The site on this target, a DUF4440 domain-containing protein from Acidobacteriota, posed a mixed chemical problem. It offered lysine charges, glutamine amides and the exposed backbone of a glycine-rich loop, with only modest patches of nonpolar surface among them. A binder had to cover those patches while accommodating polar groups that would otherwise be content in water.

Target sequence: MSELVLYFFAGDPHMRLAGMCTVLLCAAGLAMAQDSDASIQGKIIALEKLWNQAYKSADTKALDSILDESIVLINDDGSIQTKKEFLASVKASNAQEQQVAPEALKVNVHGNVAIASGVLRVKGVEGGKPYTRRERFVDTWLHKGENWVCIATNATPIH

Starting binder, a 63-residue minibinder: NGEIEALKKQIARSKARLRSLKRQLAAGDSDSVRKQITDAEIFIEMLEEDLAEEEELAREAAA

Structure prediction before any mutation:
Amino acid sequence: MSELVLYFFAGDPHMRLAGMCTVLLCAAGLAMAQDSDASIQGKIIALEKLWNQAYKSADTKALDSILDESIVLINDDGSIQTKKEFLASVKASNAQEQQVAPEALKVNVHGNVAIASGVLRVKGVEGGKPYTRRERFVDTWLHKGENWVCIATNATPIH
Amino acid sequence: NGEIEALKKQIARSKARLRSLKRQLAAGDSDSVRKQITDAEIFIEMLEEDLAEEEELAREAAA
Repeated sequence: MSELVLYFFAGDPHMRLAGMCTVLLCAAGLAMAQDSDASIQGKIIALEKLWNQAYKSADTKALDSILDESIVLINDDGSIQTKKEFLASVKASNAQEQQVAPEALKVNVHGNVAIASGVLRVKGVEGGKPYTRRERFVDTWLHKGENWVCIATNATPIH
Repeated sequence: NGEIEALKKQIARSKARLRSLKRQLAAGDSDSVRKQITDAEIFIEMLEEDLAEEEELAREAAA
């Protein structure tokens, strides 16, 4: 008991060995725990593309995995949906509209929050005539546990 | 490629809807059903053009 205390107090090989183990554990922990802003931006861009792909294929399981249970969805006409209402509308849709892959994606990272914005082009057919319209969106992403989930989305028409 | 997969699924859903509309028309002629068939046919052609473009881009990226 006394010998171990004196050894540590003297700053001998035990100190260097402990320091080396601490450095290894800290470096490994920091490397595993830290994402750069550029890495996070890449993840959010991939999630925005996944959202678009899942939407057009009616993949509600994929949508469920990326949307927070308490998400606020504000459509381009000002209407609001819960997650449950949104997923039901995707599953039941008879609308002949395609959302083109998002353009002009920008992601601003603020710690555990990321703000994504972009432009969607919507293509469809009505009355025998093709049409297109554009909307700008902003999505708020939150880092929860190991995953990023969308907690708010809003779209505004572009003329 | 995720975009190609999504477009293929969307096309398959749209073609299934078109088949259902054609069965409805055969069971009872309707101007509403005829218009929906026309819109569905145009929409499917639009999606098939987009798919062909995405497939070409994927081939070019792989070269």

Two binder helices met the site. On the first, Glu3, Ala6, Lys9, Gln10 and Arg13 lay along the target's Gln53, Lys56, Ser57 and Ala58. On the second, Asp39, Ala40, Ile42, Phe43, Met46, Leu47 and Asp50 faced the target's loop from Gln96 to Gln98 and its strand and loop from Lys123 to Gly128.

All structures and changes in binding described here were computed, and none was checked by experiment. Each variant was built from and compared with the reference, the best design up to that point, beginning with the starting binder.

## Lysine at position 47

With L47K, the design was expected to be a weaker binder. The binder's Leu47 had rested against the target's Gln98, and lysine did the same without gaining a polar partner. A flexible, charged chain was probably a poorer cover for this spot than a branched hydrocarbon. Leucine stayed.

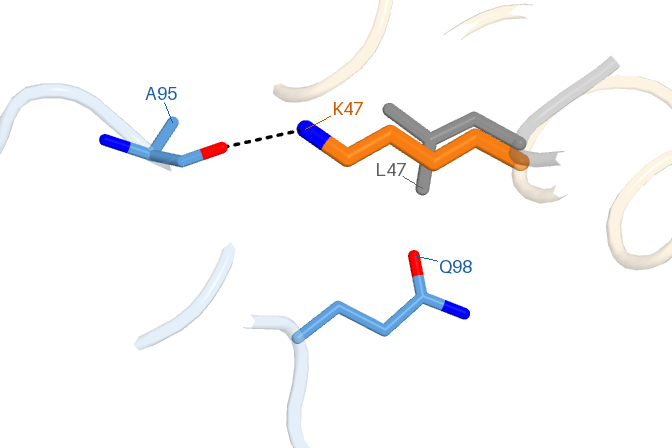
L47K is shown near the target's Ala95 and Gln98, with the old side chain gray, the new one orange and target residues blue. These views use one predicted model apiece and draw its polar contacts as dashes; only those that persist from model to model count as bonds in the text.

## Charge reversal at position 39

D39K was expected to make a far weaker binder and was dropped. The binder's Asp39 had packed against the target's Val125 and Glu126 and hydrogen-bonded to the backbone of Gly127 and Gly128. The lysine variant could not be placed on the target with confidence. A carboxylate can accept hydrogen bonds from backbone NH groups, whereas lysine's ammonium group can only donate, which may explain the loss.

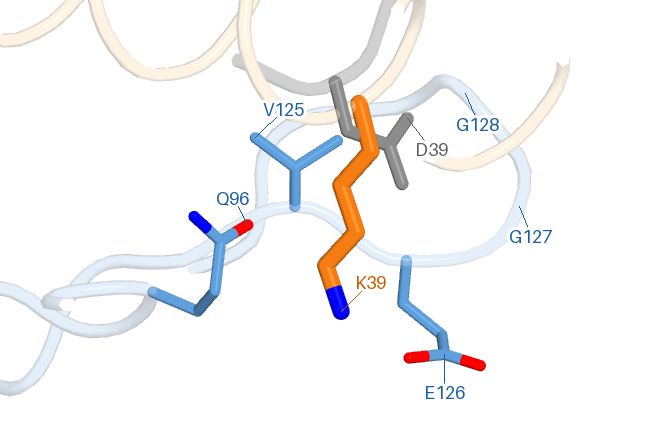
D39K is shown with the target's Gln96 and Val125 through Gly128.

## Leucine at 9 and asparagine at 39

Combining K9L and D39N gave what was expected to be a weaker binder. Leu9 touched the target's Ser57, as Lys9 had. Asn39 kept the Val125 contact and the backbone hydrogen bond to Gly128, but lost Glu126 and Gly127. A neutral amide plausibly held the loop less well than a carboxylate, although the two substitutions were not separated. Neither was kept.

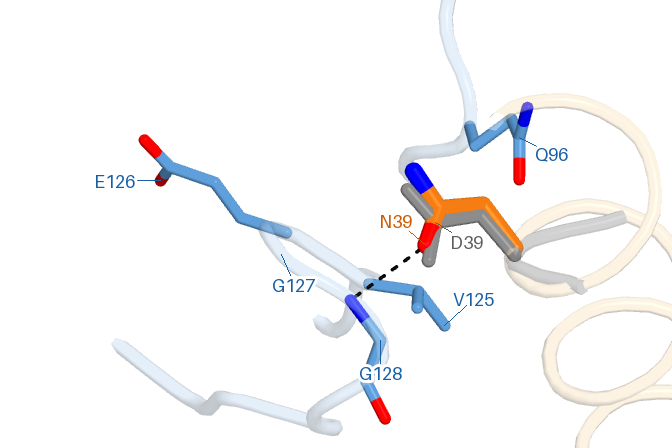
D39N appears beside the target's Gln96 and Val125 through Gly128.

## Leucine at position 39

The D39L variant was expected to be a much weaker binder, and it was discarded. No reliable bound arrangement emerged. Leucine branches at the same point as aspartate but has no polar atoms in its side chain, so it could not replace the hydrogen bonds to the target's glycine loop. Similar shape was apparently not enough.

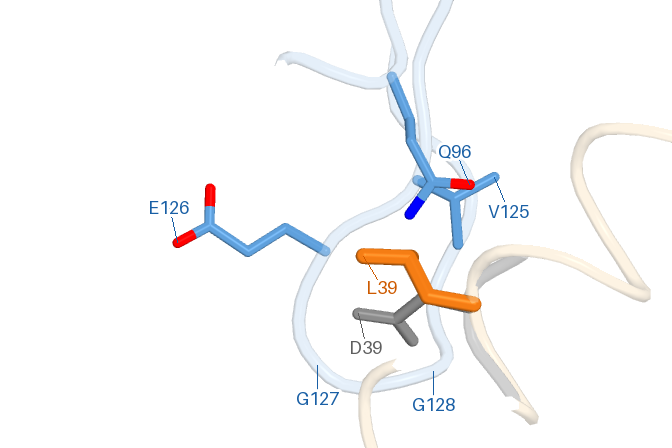
D39L is overlaid on the earlier design's pose, near the target's Gln96 and Val125 through Gly128.

## Asparagine at position 3

E3N left the expected binding strength about the same. The salt bridge from the binder's Glu3 to the target's Lys56 became a hydrogen bond, and the binder's Gln10 gained a hydrogen bond to the backbone of the target's Glu97. Exposed ion pairs often contribute little because water competes for both charges, which could explain the tolerance. The reference retained Glu3.

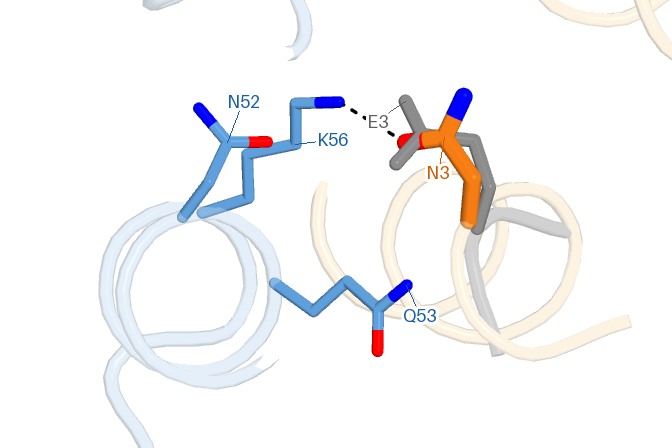
E3N is drawn with the target's Asn52, Gln53 and Lys56.

## Leucine at 39 and glutamine at 46

A design carrying both D39L and M46Q was expected to be a far weaker binder. The binder's Met46 had lain against the target's Lys123 and Gly124, but the variant's placement was too uncertain to assign new contacts. Since D39L alone had already produced a large predicted loss, this said little about glutamine, except that it offered no rescue. Both were set aside.

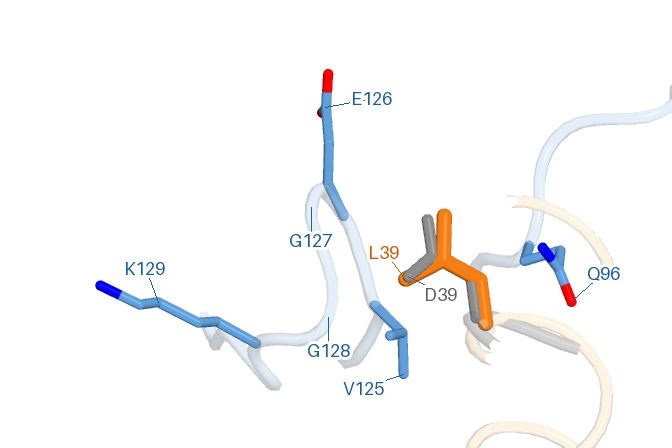
D39L is laid onto the earlier design's pose, with the target's Gln96 and Val125 through Lys129.

## Isoleucine at 6 and aspartate at 10

A6I together with Q10D was expected to yield a weaker binder. Both original residues had touched the target's Lys56, and Ala6 had also met Gln53. The variant had no dependable pose. Isoleucine may have crowded the target helix, or aspartate may have been costly to strip of water, but the cause remained unresolved and the reference stood.

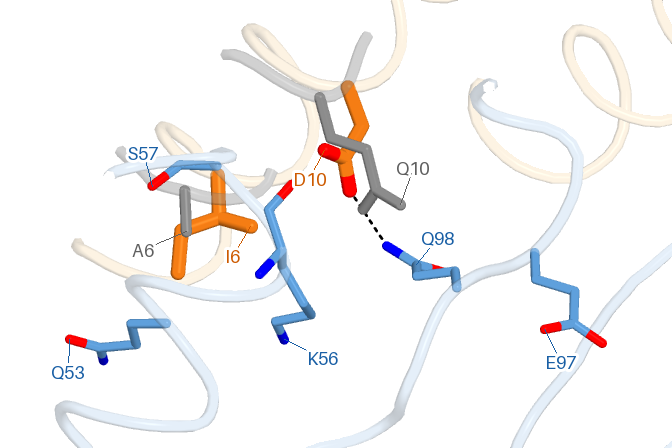
A6I and Q10D are shown with the target's Gln53, Lys56, Ser57, Glu97 and Gln98.

## Methionine at position 9

K9M was expected to be neither a stronger nor a weaker binder. Methionine lay against the target's Ser57 just as lysine had, while the binder's Gln10 picked up a contact with the target's Gln98. Lysine, leucine and methionine had now all reached Ser57, suggesting that this contact did not depend on charge. Lys9 remained.

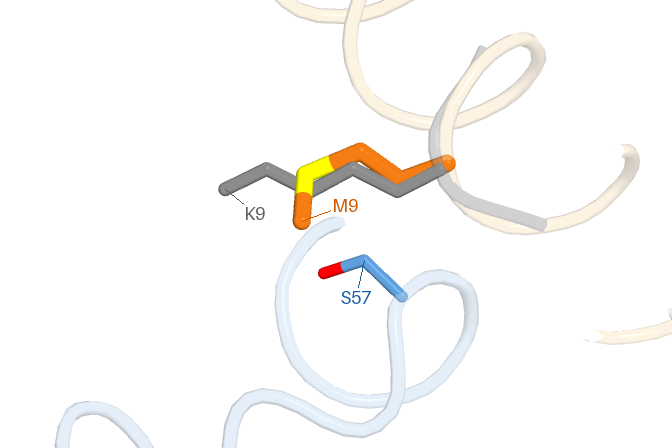
K9M is shown next to the target's Ser57.

## Valine at 42 and tyrosine at 43

The pair I42V and F43Y was expected to produce a weaker binder. Val42 still met the target's Val125 but no longer reached Gly128. Tyr43 kept phenylalanine's contacts with Gln96, Glu97 and Val125 and added a hydrogen bond to the Glu97 backbone, while losing Gln98 and Gly124. The new bond seemingly did not repay the lost packing, though either substitution could have been responsible. Neither went forward.

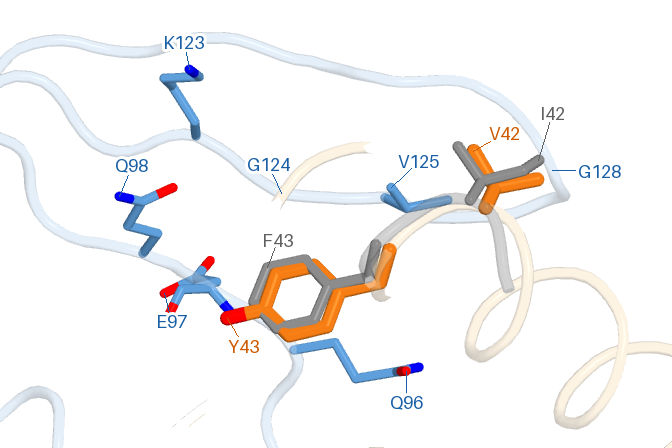
I42V and F43Y appear with the target's Gln96 through Gln98, Lys123 through Val125, and Gly128.

## Isoleucine at position 40

After A40I, expected binding was essentially unchanged. The binder's Ala40 had hydrogen-bonded to the target's Gln96 through its backbone, whereas isoleucine only grazed that residue. The added hydrocarbon apparently found little to cover, and the hydrogen bond seemed dispensable. Alanine was retained.

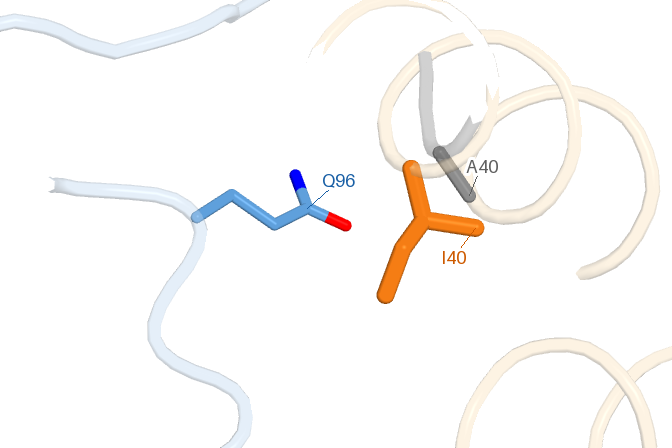
A40I is drawn beside the target's Gln96.

## Glutamate at position 39

Although it preserved the charge, D39E was expected to give a weaker binder. Glutamate still hydrogen-bonded to the backbone of the target's Gly127 and Gly128 and touched Val125, but packed against Gly128 in place of Glu126. Its extra methylene may have strained the fit or added flexibility that binding had to restrain. Length thus appeared to matter too, and Asp39 stayed.

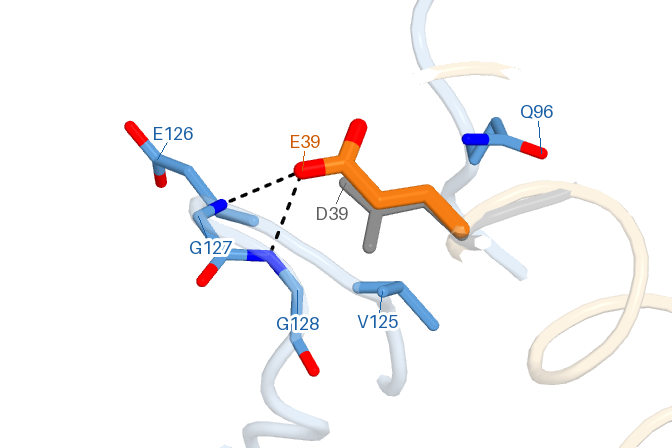
D39E is shown with the target's Gln96 and Val125 through Gly128.

## Valine at position 6

The A6V variant was expected to bind about as well as the reference. Valine touched the target's Gln53 and Lys56, as alanine had. Elsewhere, the target's Gln98 exchanged its hydrogen bond with the binder's Asp50 for one with Gln10. There seemed to be room for a little more bulk but no reward for it, and valine was not adopted.

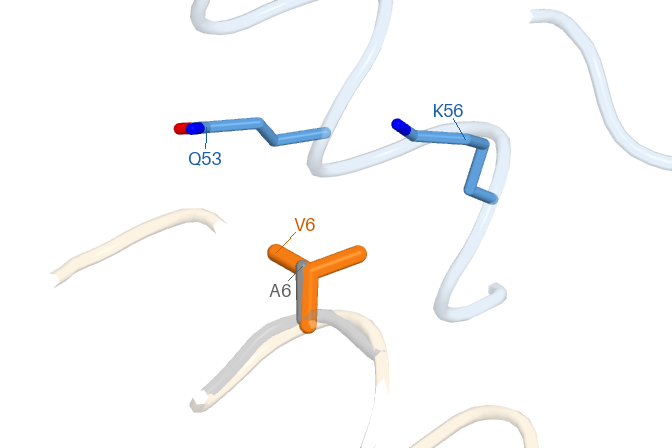
A6V is shown near the target's Gln53 and Lys56, with the old binder laid onto the new pose.

## Serine at position 10

Q10S made no appreciable difference to expected binding. Where glutamine had packed against the target's Lys56, serine hydrogen-bonded to that residue's backbone and to Gln98. The binder's Asp50 meanwhile lost its own bond to Gln98. The new polar contacts may simply have offset what was given up, so the reference was unchanged.

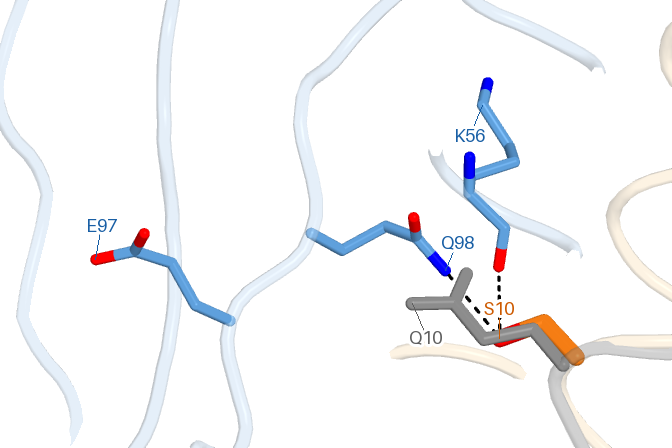
Q10S appears with the target's Lys56, Glu97 and Gln98.

## Isoleucines at 46 and 47

With M46I and L47I together, the design was expected to be a stronger binder, and it became the reference. Ile46 kept methionine's contact with the target's Lys123 but lost Gly124, and Ile47 only brushed Gln98. The binder's Gln10 gained packing against Gln98. These contacts did not readily explain the gain. Compact, less flexible side chains may have seated the helix better, but neither substitution could be credited alone.

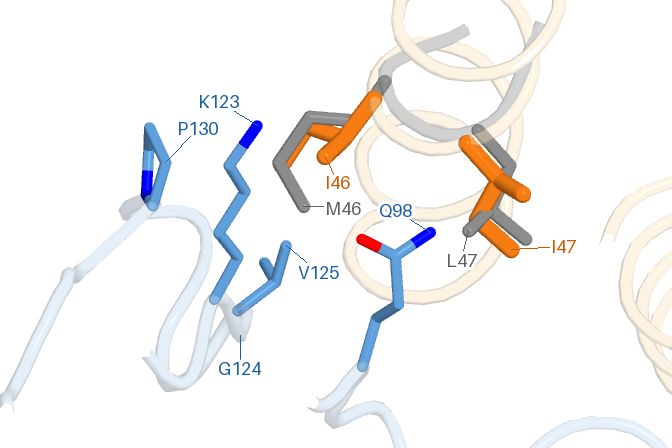
M46I and L47I are drawn with the target's Gln98, Lys123 through Val125, and Pro130.

## Phenylalanine at position 39

Introduced into the new reference, D39F was expected to give a much weaker binder. The model could not settle on a convincing complex. Like leucine, phenylalanine offered no acceptor for the backbone NH groups of the target's glycine loop, and its ring probably crowded that loop as well. Aspartate was kept.

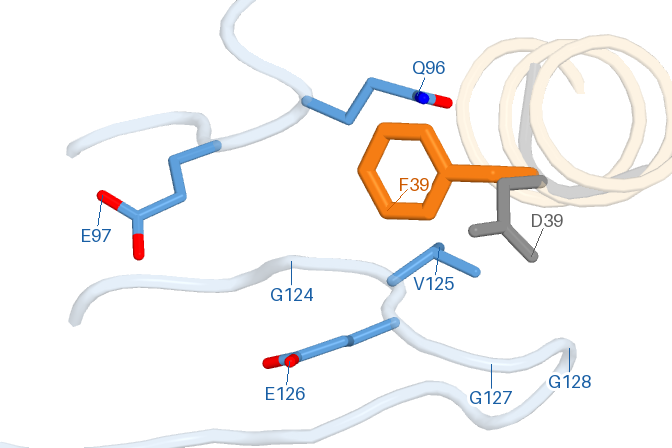
D39F is superimposed on the earlier design's pose, with the target's Gln96, Glu97 and Gly124 through Gly128.

## Leucine at position 43

F43L was expected to make a stronger binder and was carried forward. Phenylalanine had touched the target's Gln96, Glu97, Gln98 and Val125, while leucine met only Gln96, and the binder's Ala40 lost its backbone bond to that residue.

The gains lay on the binder's first helix. Gln10 hydrogen-bonded to the backbone of the target's Glu97, Arg13 packed against Ser57, and Arg17 hydrogen-bonded to the backbone of Asn94. Removing the ring may have let the binder settle closer, so the effect was best read across the whole interface.

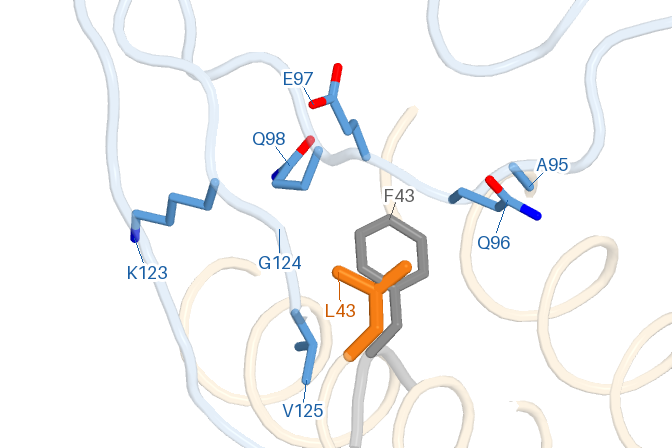
F43L is shown with the target's Ala95 through Gln98 and Lys123 through Val125.

## Valine at position 10

The Q10V variant was expected to be a stronger binder, and it replaced the reference. Valine kept the packing against the target's Lys56 but gave up glutamine's bond to the Glu97 backbone. The binder's Arg13 gained hydrogen bonds to Ser93 and the Lys56 backbone, and Leu43 reached Val125. In exchange, the binder's Ala6 lost contact with Lys56, Ile46 with Lys123, and Asp50 its bond to Gln98.

A small nonpolar side chain plausibly suited the hydrocarbon stem of Lys56 while leaving Arg13 room to engage. Serine, small but polar, had brought no predicted gain, though in an earlier background.

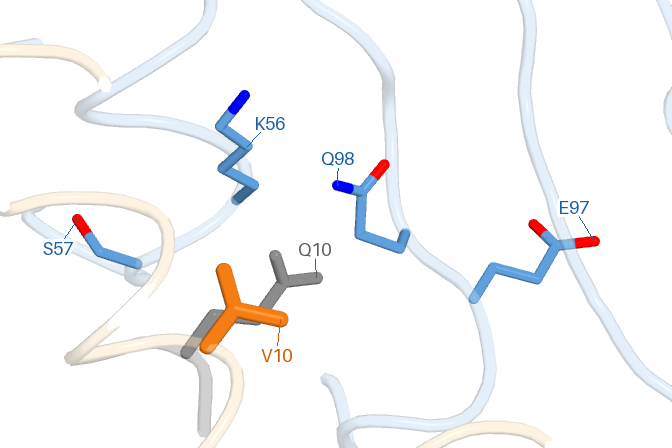
Q10V appears beside the target's Lys56, Ser57, Glu97 and Gln98.

## The resulting design

The best design carried Q10V, F43L, M46I and L47I. It was expected to be a far stronger binder than the start, and its interface was modeled with confidence.

Final binder: NGEIEALKKVIARSKARLRSLKRQLAAGDSDSVRKQITDAEILIEIIEEDLAEEEELAREAAA

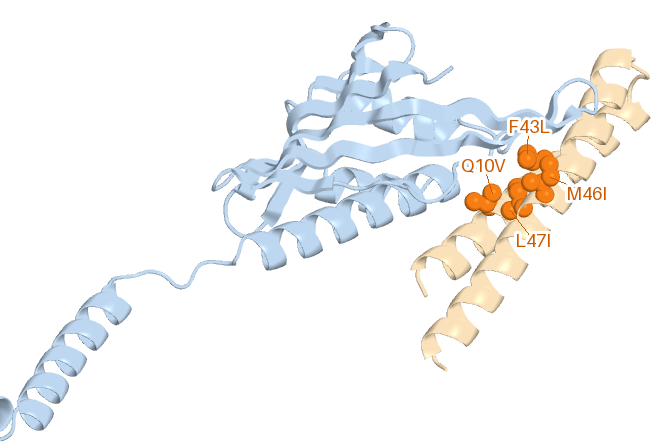
The final complex is shown with the target pale blue, the binder pale orange and side chains that differ from the start as orange spheres.

The predictions favored a short carboxylate at binder position 39, facing the backbone of the target's Gly127 and Gly128. Lysine, leucine and phenylalanine there caused large predicted losses, and even glutamate fell short.

They also favored compact aliphatic side chains: Val10 against the target's Lys56, Leu43 against Gln96 and Val125, and the jointly introduced Ile46 and Ile47 against Pro130 and Gln98. The binder's Ile42 continued to cover Val125 and Gly128. A ring at position 43 and lysine at 47 were choices to avoid.

Long or charged side chains completed the modeled interface. The binder's Arg13 hydrogen-bonded to the target's Lys56 and Ser93, Arg17 lay against Asn94 and Gln96, and Asp50 paired with Lys123, although none of these was substituted to test its worth. Binder positions 3, 6, 9 and 40 tolerated the single substitutions tried without benefit. Overall, the predictions favored preserving the aspartate at the glycine loop and fitting modest nonpolar groups along both helices, more than adding bulk or extra hydrogen bonds for their own sake.